# Reviewing nanobody mutations against a YcgL domain protein

The target was a YcgL domain-containing protein from Marinobacter guineae, and its sequence here may cover just one domain.

Target sequence: MTHHFAVCTNNEGFEASLEPRKLYQVVEDEAAASHGMMRIIDESGEDYLYPAQLFTRLELPETLEKQLSDVA

Starting nanobody: QVQLVESGGGLVQAGGSLRLSCAASGFTERIISMAWYRQAPGKEREWVAAIKLKSGKTRYADSVKGRFTISRDNAKNTVYLQMNSLKPEDTAVYYCNVLALSESGGIINYWGQGTQVTVSA

This is the structural model for those sequences.
């Protein structure tokens, strides 16, 4: 199944908005990906573009991914 | 025109307190977070505290937790840093930082000119 979560492994340069070791929901955005960016939903519920290298995508069990996607 | 104006710096004895202010004006972009950074002579600039404007969530560097409090006044786009129990190692230039949302969805950093804080033993 598709994996829509990533962990922030580096927040250098973005400490004001990103927390390290925090799980974030990813919005798939092909145009952003082609430019090395990842669209991330933060705790406000809004999405922003960040350099993809700040994150590591996660492969989660399908049940857990559904549970996390149902949580705002 | 975009401006970030810091104030409240000065000289204080160890154990004392200072309150820094940063007033943001002239922004057409939406401000998503405001933060304080500091830079001591010969060191790299380091993050101190941040507040996200929509949620009000605050975060602090470990070195200042329990001593510093970031807060805001939404009516003025002003953020404050209350610094208590100051130590000589807190001596630095303190910079206000704003993260704003660009039209393309990316994030733009804005920086103030800084205010000096000196903590004497």
């Amino acid at each position: 199944m598709t994996h829509h979560f990533a962990v922030c492994t580096n927040n250098e340069g973005f400490e004001a908005s990103l927390e390290p070791r925090k799980l974030y929901q990813v919005v798939e955005d092909e145009a952003a990906a082609s430019h090395g960016m990842m669209r991330i939903i933060d705790e406000s519920g809004e999405d922003y573009l960040y350099p993809a290298q700040l994150f590591t995508r996660l492969e989660l069990p399908e049940t857990l991914e559904k549970q996390l996607s149902d949580v705002a | 025109q975009v401006q970030l104006v810091e104030s409240g710096g000065g000289l204080v004895q160890a154990g004392g307190s200072l309150r820094l202010s940063c007033a943001a004006s002239g922004f057409t972009e939406r401000i998503i977070s405001m933060a304080w950074y500091r830079q001591a002579p010969g060191k790299e600039r380091e993050w101190v505290a941040a507040i996200k404007l929509k949620s009000g969530k605050t975060r602090y560097a470990d070195s200042v937790k329990g001593r510093f409090t970031i807060s805001r006044d939404n009516a003025k786009n002003t953020v404050y840093l209350q610094m208590n129990s100051l130590k000589p190692e807190d001596t630095a230039v303190y910079y206000c930082n704003v993260l704003a949302l660009s039209e393309s969805g990316g994030i733009i950093n804005y920086w103030g000119q800084g205010t000096q804080v000196t903590v004497s033993a």

The site included a target loop running through Glu15, Ala16 and Ser17, an acidic patch formed by Asp42, Glu43 and Glu46, and a strand carrying Tyr48, Leu49 and Tyr50. The starting nanobody met it with all three CDR loops and part of its framework. Numbering is sequential along each chain and follows no antibody scheme.

Each round mutated the best nanobody so far, called the baseline. All structures and effects on binding were computed, and none was measured in a laboratory.

## Round 1: Ser33→Lys/Leu99→Phe/Gly105→Ser

This triple mutation was predicted to destabilize the complex and was discarded. Binder Ser33 had hydrogen-bonded to the backbone of target Ala16, Leu99 had rested against target Ala16 and Ser17, and Gly105 had shared a backbone hydrogen bond with target Leu49. Larger side chains may have crowded the target loop, but the variant had no reliable pose to confirm this.

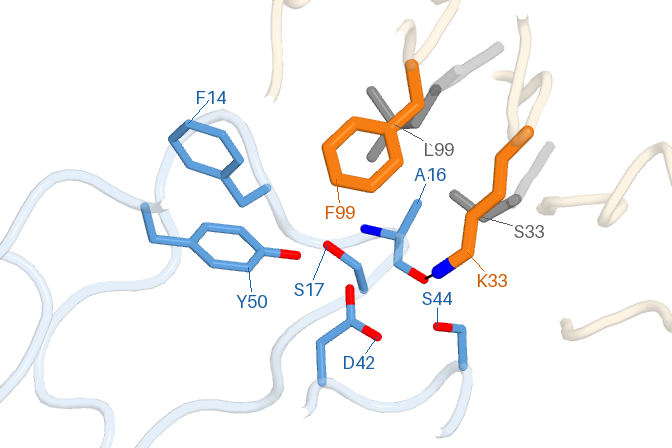
Leu99→Phe and Ser33→Lys are shown with old side chains in gray, new ones in orange, and target residues, including Phe14, Ala16 and Ser17, in blue. Here and below, any dashes link polar atoms that lie close in one sampled model; a bond that most other predictions lack is treated as absent in the text.

## Round 2: Arg59→Lys

Predicted affinity was lower with Arg59→Lys, so arginine stayed. In CDR2, it had hydrogen-bonded to the backbone of target Glu15 and Leu18 and lain against Glu19. The variant's placement was uncertain, but lysine kept the charge, suggesting that what mattered was arginine's ability to bridge two backbone groups.

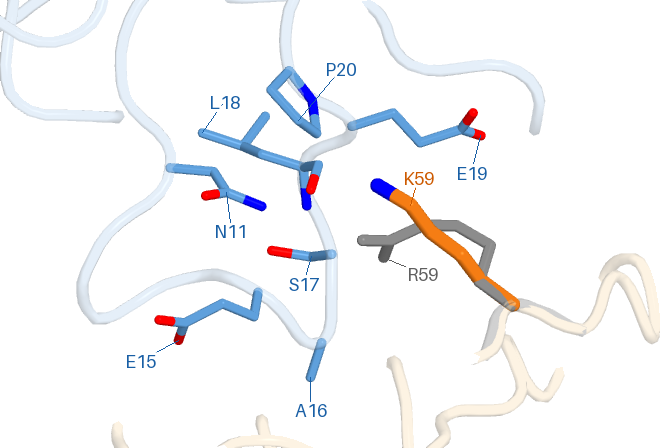
Arg59→Lys is overlaid on the baseline pose beside target Glu15, Leu18 and Glu19.

## Round 3: Ile32→Lys/Ser104→Phe

The pair was inferior by the score and was dropped. Ile32 in CDR1 had packed against target Tyr48, while Ser104 in CDR3 had only grazed target Leu49. A charged residue may have suited the aromatic ring less well, although the variant could not be placed reliably and neither mutation was tested alone.

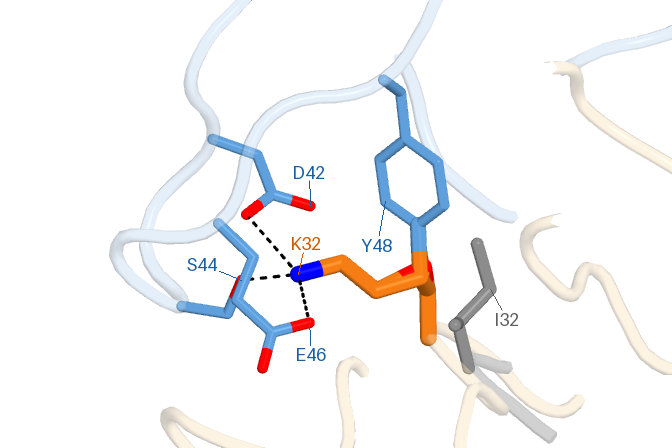
Ile32→Lys appears with target Asp42, Ser44, Glu46 and Tyr48.

## Round 4: Arg30→Lys/Gly105→Leu/Asn109→Tyr

Together these mutations were predicted to be harmful, and the baseline stood. They altered binder Arg30, which had a salt bridge to target Glu46, the glycine bonded to target Leu49, and Asn109, which had brushed target Gly13. Without a dependable model of the new interface, the loss could not be traced to any one of them.

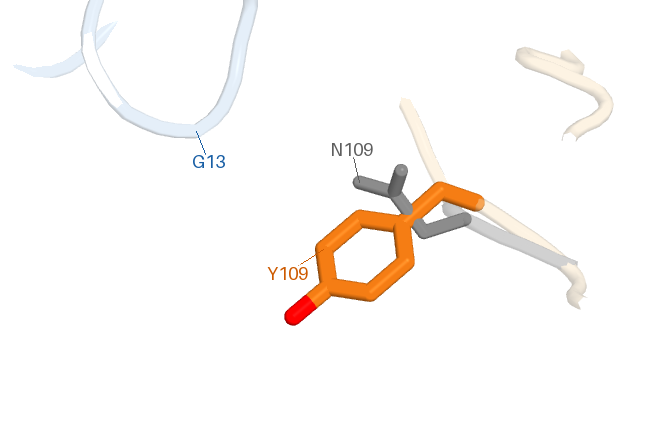
Asn109→Tyr is superimposed on the baseline pose near target Gly13.

## Round 5: Gly105→Ile

On its own, Gly105→Ile lowered predicted affinity and was rejected. This CDR3 glycine had met target Leu49 through a backbone hydrogen bond. Glycine allows backbone angles that a branched residue disfavors, so isoleucine may have distorted the loop, though its own contacts remained unresolved.

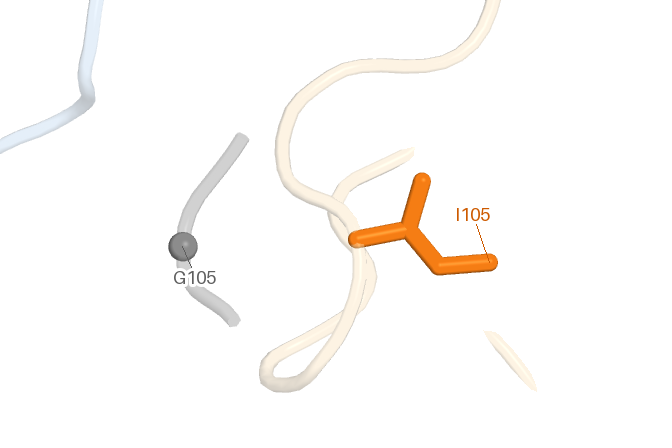
Gly105→Ile is laid onto the baseline pose, with no target residue near enough to draw.

## Round 6: Arg30→Ser/Gly106→Leu

This combination was predicted to destabilize the complex and was set aside. Binder Arg30 had paired with target Glu46, whereas Gly106 had scarcely reached target Leu49. Serine could not replace that salt bridge, but the uncertain pose and the simultaneous glycine mutation left the cause open.

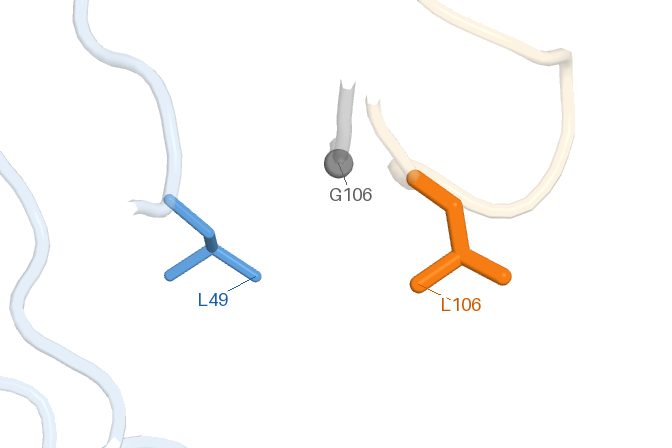
Gly106→Leu is overlaid on the baseline pose next to target Leu49.

## Round 7: Leu99→Thr

Leu99→Thr was predicted to be harmless but offered no gain, so leucine remained. In CDR3, it had packed against target Ala16 and Ser17. Threonine's contacts could not be established, yet tolerance of a smaller, more polar residue suggested that leucine's hydrophobic bulk contributed little there.

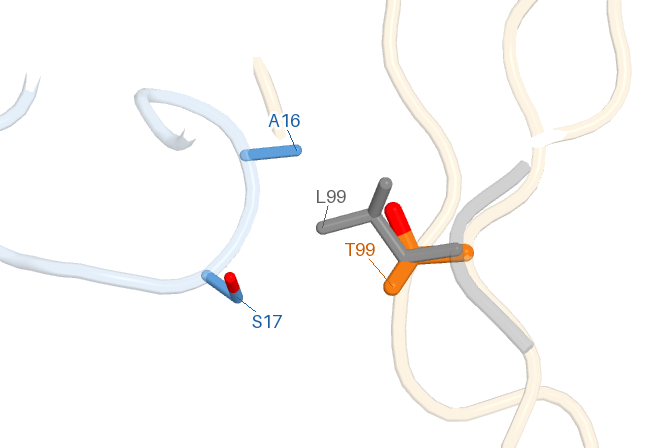
Leu99→Thr is shown beside target Ala16 and Ser17.

## Round 8: Arg30→Gly/Gly105→Ala

By the score, this variant was inferior, and it was not kept. It removed the CDR1 side chain that had paired with target Glu46 and added a methyl group where CDR3 had bonded to target Leu49. Either mutation could have changed a loop's shape, but no trustworthy pose emerged to distinguish them.

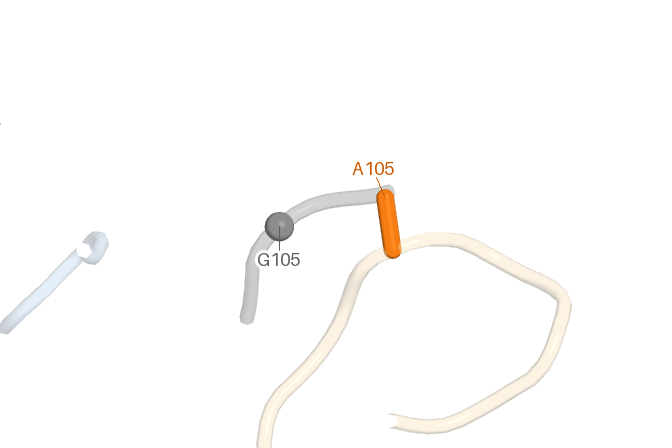
Gly105→Ala is superimposed on the baseline pose, with no target residue within drawing range.

## Round 9: Lys57→Leu/Ile107→Leu

Predicted affinity was about unchanged with this pair, and the baseline was retained. Binder Lys57 had formed a salt bridge with target Glu19 while sitting near target Lys22, so removing its charge may have cancelled both an attraction and a repulsion. Binder Ile107 had lain against target Tyr48 and Tyr50, where leucine could plausibly serve too. The modelled placement was too doubtful to check either idea.

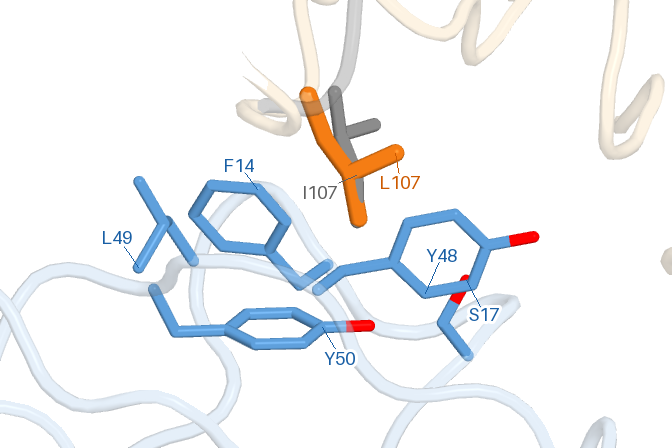
Ile107→Leu appears among target Phe14, Tyr48, Leu49 and Tyr50.

## Round 10: Ser33→Ala/Ser55→Thr

These mutations were predicted to stabilize the complex, and both entered the baseline. In CDR1, Ala33 gave up serine's hydrogen bond to the backbone of target Ala16 but still packed against that residue. In CDR2, Thr55 reached target Ser44, where serine had made no lasting contact. The added packing may have helped, or alanine may have fitted its spot better, but the two effects were not separated.

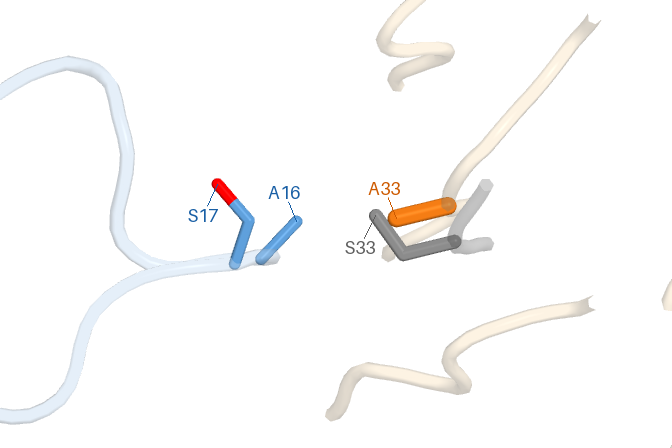
Ser33→Ala is shown next to target Ala16 and Ser17.

## Round 11: Lys52→Gly/Arg59→Lys

Predicted affinity was far lower for this pair, which was discarded. Binder Lys52 had formed salt bridges with target Asp42 and Glu43, and had both packed against Ser17 and bonded to its backbone. No convincing pose was found. Deleting that side chain probably compounded the cost of Arg59→Lys seen in round 2.

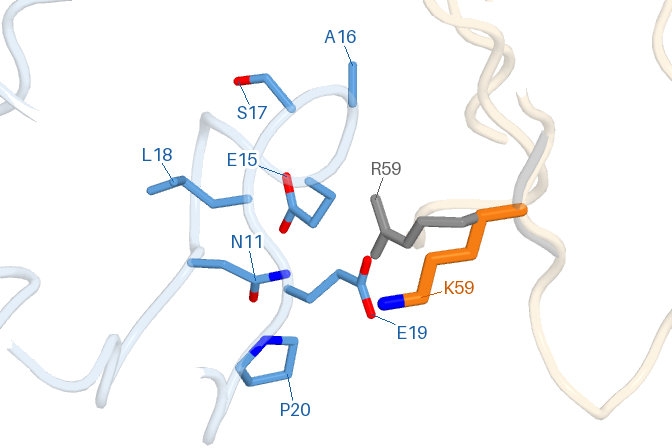
Arg59→Lys is laid onto the baseline pose near target Glu15, Leu18 and Glu19.

## Round 12: Ala50→Gly/Lys52→Asp/Leu101→Ser

This set was predicted to be very harmful and went no further. Binder Ala50 had touched target Ala16, and Leu101 had leaned on target Tyr48, so both replacements removed packing surface. Asp52 brought a negative charge to the position facing target Asp42 and Glu43. Repulsion was a likely contributor, although the new arrangement could not be determined.

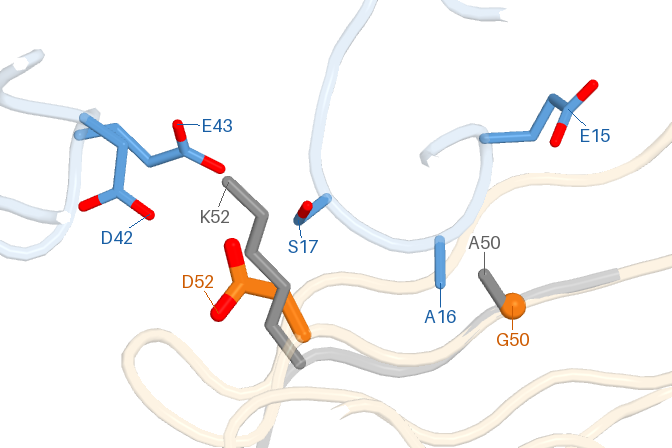
Lys52→Asp and Ala50→Gly are overlaid on the baseline pose with target Ala16, Ser17, Asp42 and Glu43.

## Round 13: Arg59→Asn/Leu99→Tyr/Gly105→Ile

The triple mutant was far inferior by the score, leaving the baseline intact. Asparagine was probably too short to reproduce binder Arg59's bonds to the target backbone, and tyrosine added bulk where Leu99 had met target Ala16. Gly105→Ile had already been unfavorable alone. The pose was unreliable, and each mutation's share remained unknown.

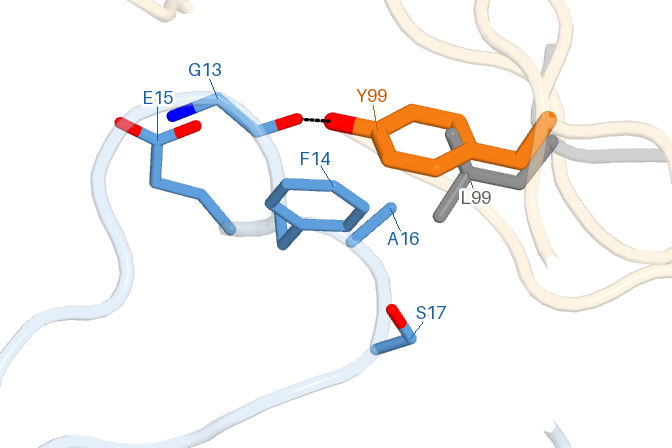
Leu99→Tyr is shown along the target loop from Gly13 to Ser17.

## Round 14: Lys52→Asn

Lys52→Asn was predicted to destabilize the complex, so lysine was retained. A shorter, neutral side chain could not maintain the salt bridges to target Asp42 and Glu43. Although asparagine's contacts were uncertain, this single mutation supported a need for positive charge here, consistent with the glycine and aspartate variants.

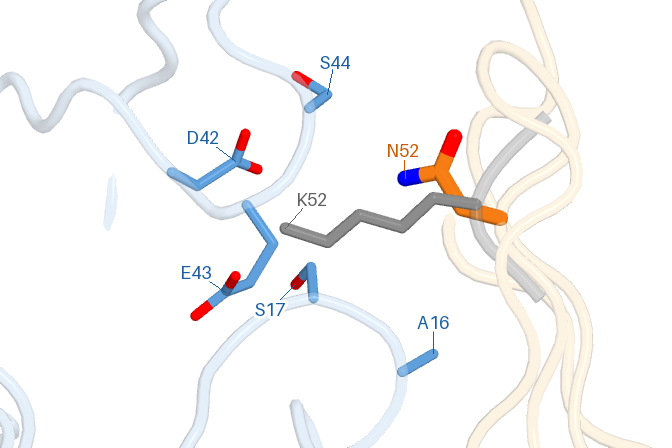
Lys52→Asn appears near target Ser17, Asp42 and Glu43.

## Round 15: Leu99→Glu

With Leu99→Glu, predicted affinity was much higher, and the variant became the baseline. Leucine had by then packed only against target Ala16. Glutamate packed against target Phe14 and Ala16 and formed hydrogen bonds to Ser17 and the backbone of Ala16.

Adding an acid against an acidic target might seem unpromising, but this spot offered backbone amide and hydroxyl donors. The carboxylate probably satisfied groups that leucine could not bond to and that the shorter, neutral threonine was less able to engage.

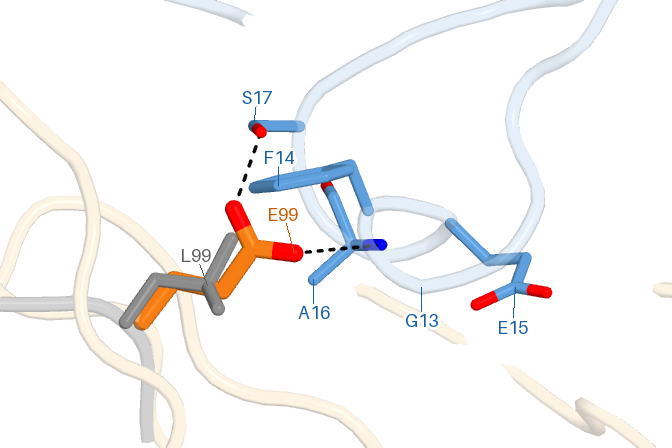
Leu99→Glu is shown with target Phe14, Ala16 and Ser17.

## Round 16: Ile31→Phe/Leu53→Val/Gly106→Leu

The three mutations were predicted to be helpful together and were carried forward. Binder positions 31 and 53 made no persistent target contact before or after, and Leu106 only skimmed target Met37 and Leu49. Elsewhere, binder Glu99 gained a hydrogen bond to the backbone of target Ser17, while Arg30 lost its salt bridge to target Glu46 and Gly105 its bond to target Leu49. The loops may have settled differently, but the contacts did not clearly explain the gain.

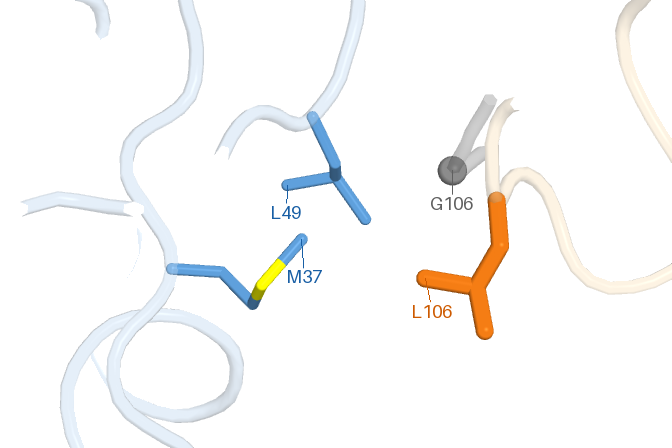
Gly106→Leu appears beside target Met37 and Leu49.

## Round 17: Glu99→Tyr

Glu99→Tyr was predicted to destabilize the complex severely, and glutamate stayed. Its carboxylate had bonded to the backbone of target Ala16 and Ser17 and to the Ser17 side chain. The variant could not be positioned with confidence, but a bulky ring with a single hydroxyl seemed unlikely to reproduce that network.

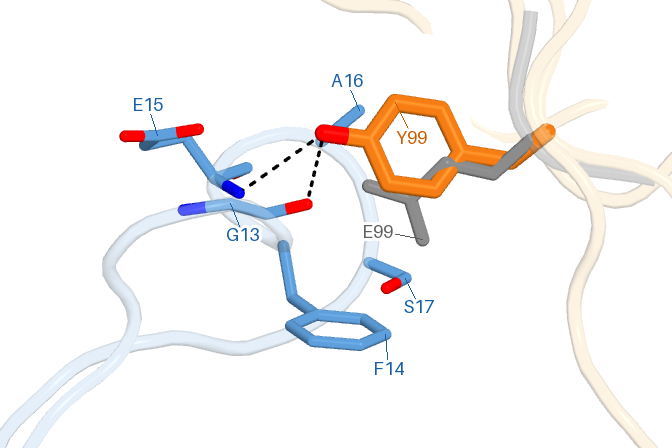
Glu99→Tyr is shown against the target loop containing Phe14, Ala16 and Ser17.

## Round 18: Ile32→Lys/Asn97→Tyr/Leu106→Phe

This variant was far inferior by the score and was rejected. Binder Lys32 kept isoleucine's contact with target Tyr48 and added a salt bridge to Glu46. Two glancing contacts became packing interactions: binder Tyr97 with target Ala16, and binder Phe106 with target Met37 and Leu49. Binder Ser104 and Gly105 also gained backbone hydrogen bonds to target Arg39 and Leu49, respectively.

However, binder Ala33, Ala35 and Tyr37 lost their packing against target Ser17, Ala16 and Glu15. The larger residues may have pried the nanobody away from this loop, at a cost the new contacts could not repay.

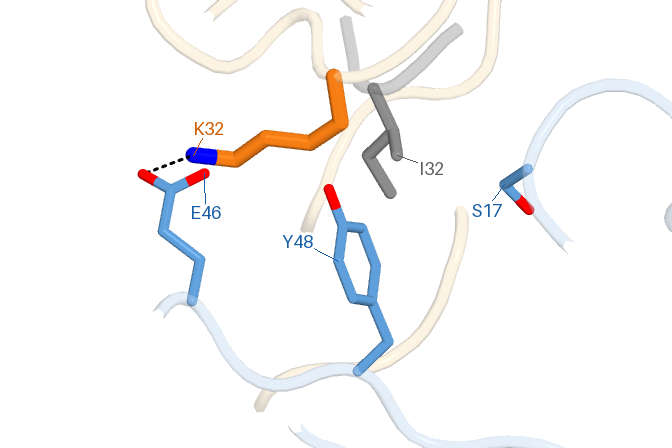
Ile32→Lys appears with target Ser17, Glu46 and Tyr48.

## The resulting design and what the target favored

The best design came from round 16 and carried Ile31→Phe/Ser33→Ala/Leu53→Val/Ser55→Thr/Leu99→Glu/Gly106→Leu. Its predicted affinity was far higher than that of the starting nanobody, and its interface was modelled with confidence.

Final nanobody: QVQLVESGGGLVQAGGSLRLSCAASGFTERFIAMAWYRQAPGKEREWVAAIKVKTGKTRYADSVKGRFTISRDNAKNTVYLQMNSLKPEDTAVYYCNVEALSESGLIINYWGQGTQVTVSA

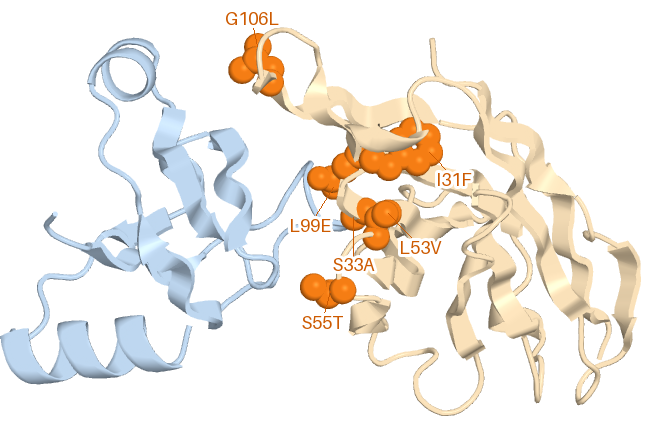
The whole final complex is shown with the target in pale blue, the binder in pale orange, and side chains that differ from the start as orange spheres.

The predictions favored a close, hydrogen-bonded fit to the target loop from Phe14 to Glu19. Single mutations supported glutamate at binder position 99 as an acceptor and arginine at 59 as a donor. Around them, the binder's small Ala33, Ala35 and Ala50 accommodated target Ala16, while framework Tyr37 and Trp47 held target Glu15.

At the target's acidic patch, the models favored positive charge, most clearly binder Lys52, with Lys54 pairing with target Glu46 and Thr55 packing alongside. The binder's aliphatic Ile32, Leu101 and Ile107 covered target Tyr48, Tyr50 and Phe14, although none was mutated alone.

The predictions argued against removing the charge at binder position 52, replacing Arg59 even with lysine, placing an aromatic ring at 99, or putting a bulky residue at 105. They also favored preserving the snug fit around target Ala16 over collecting extra contacts elsewhere.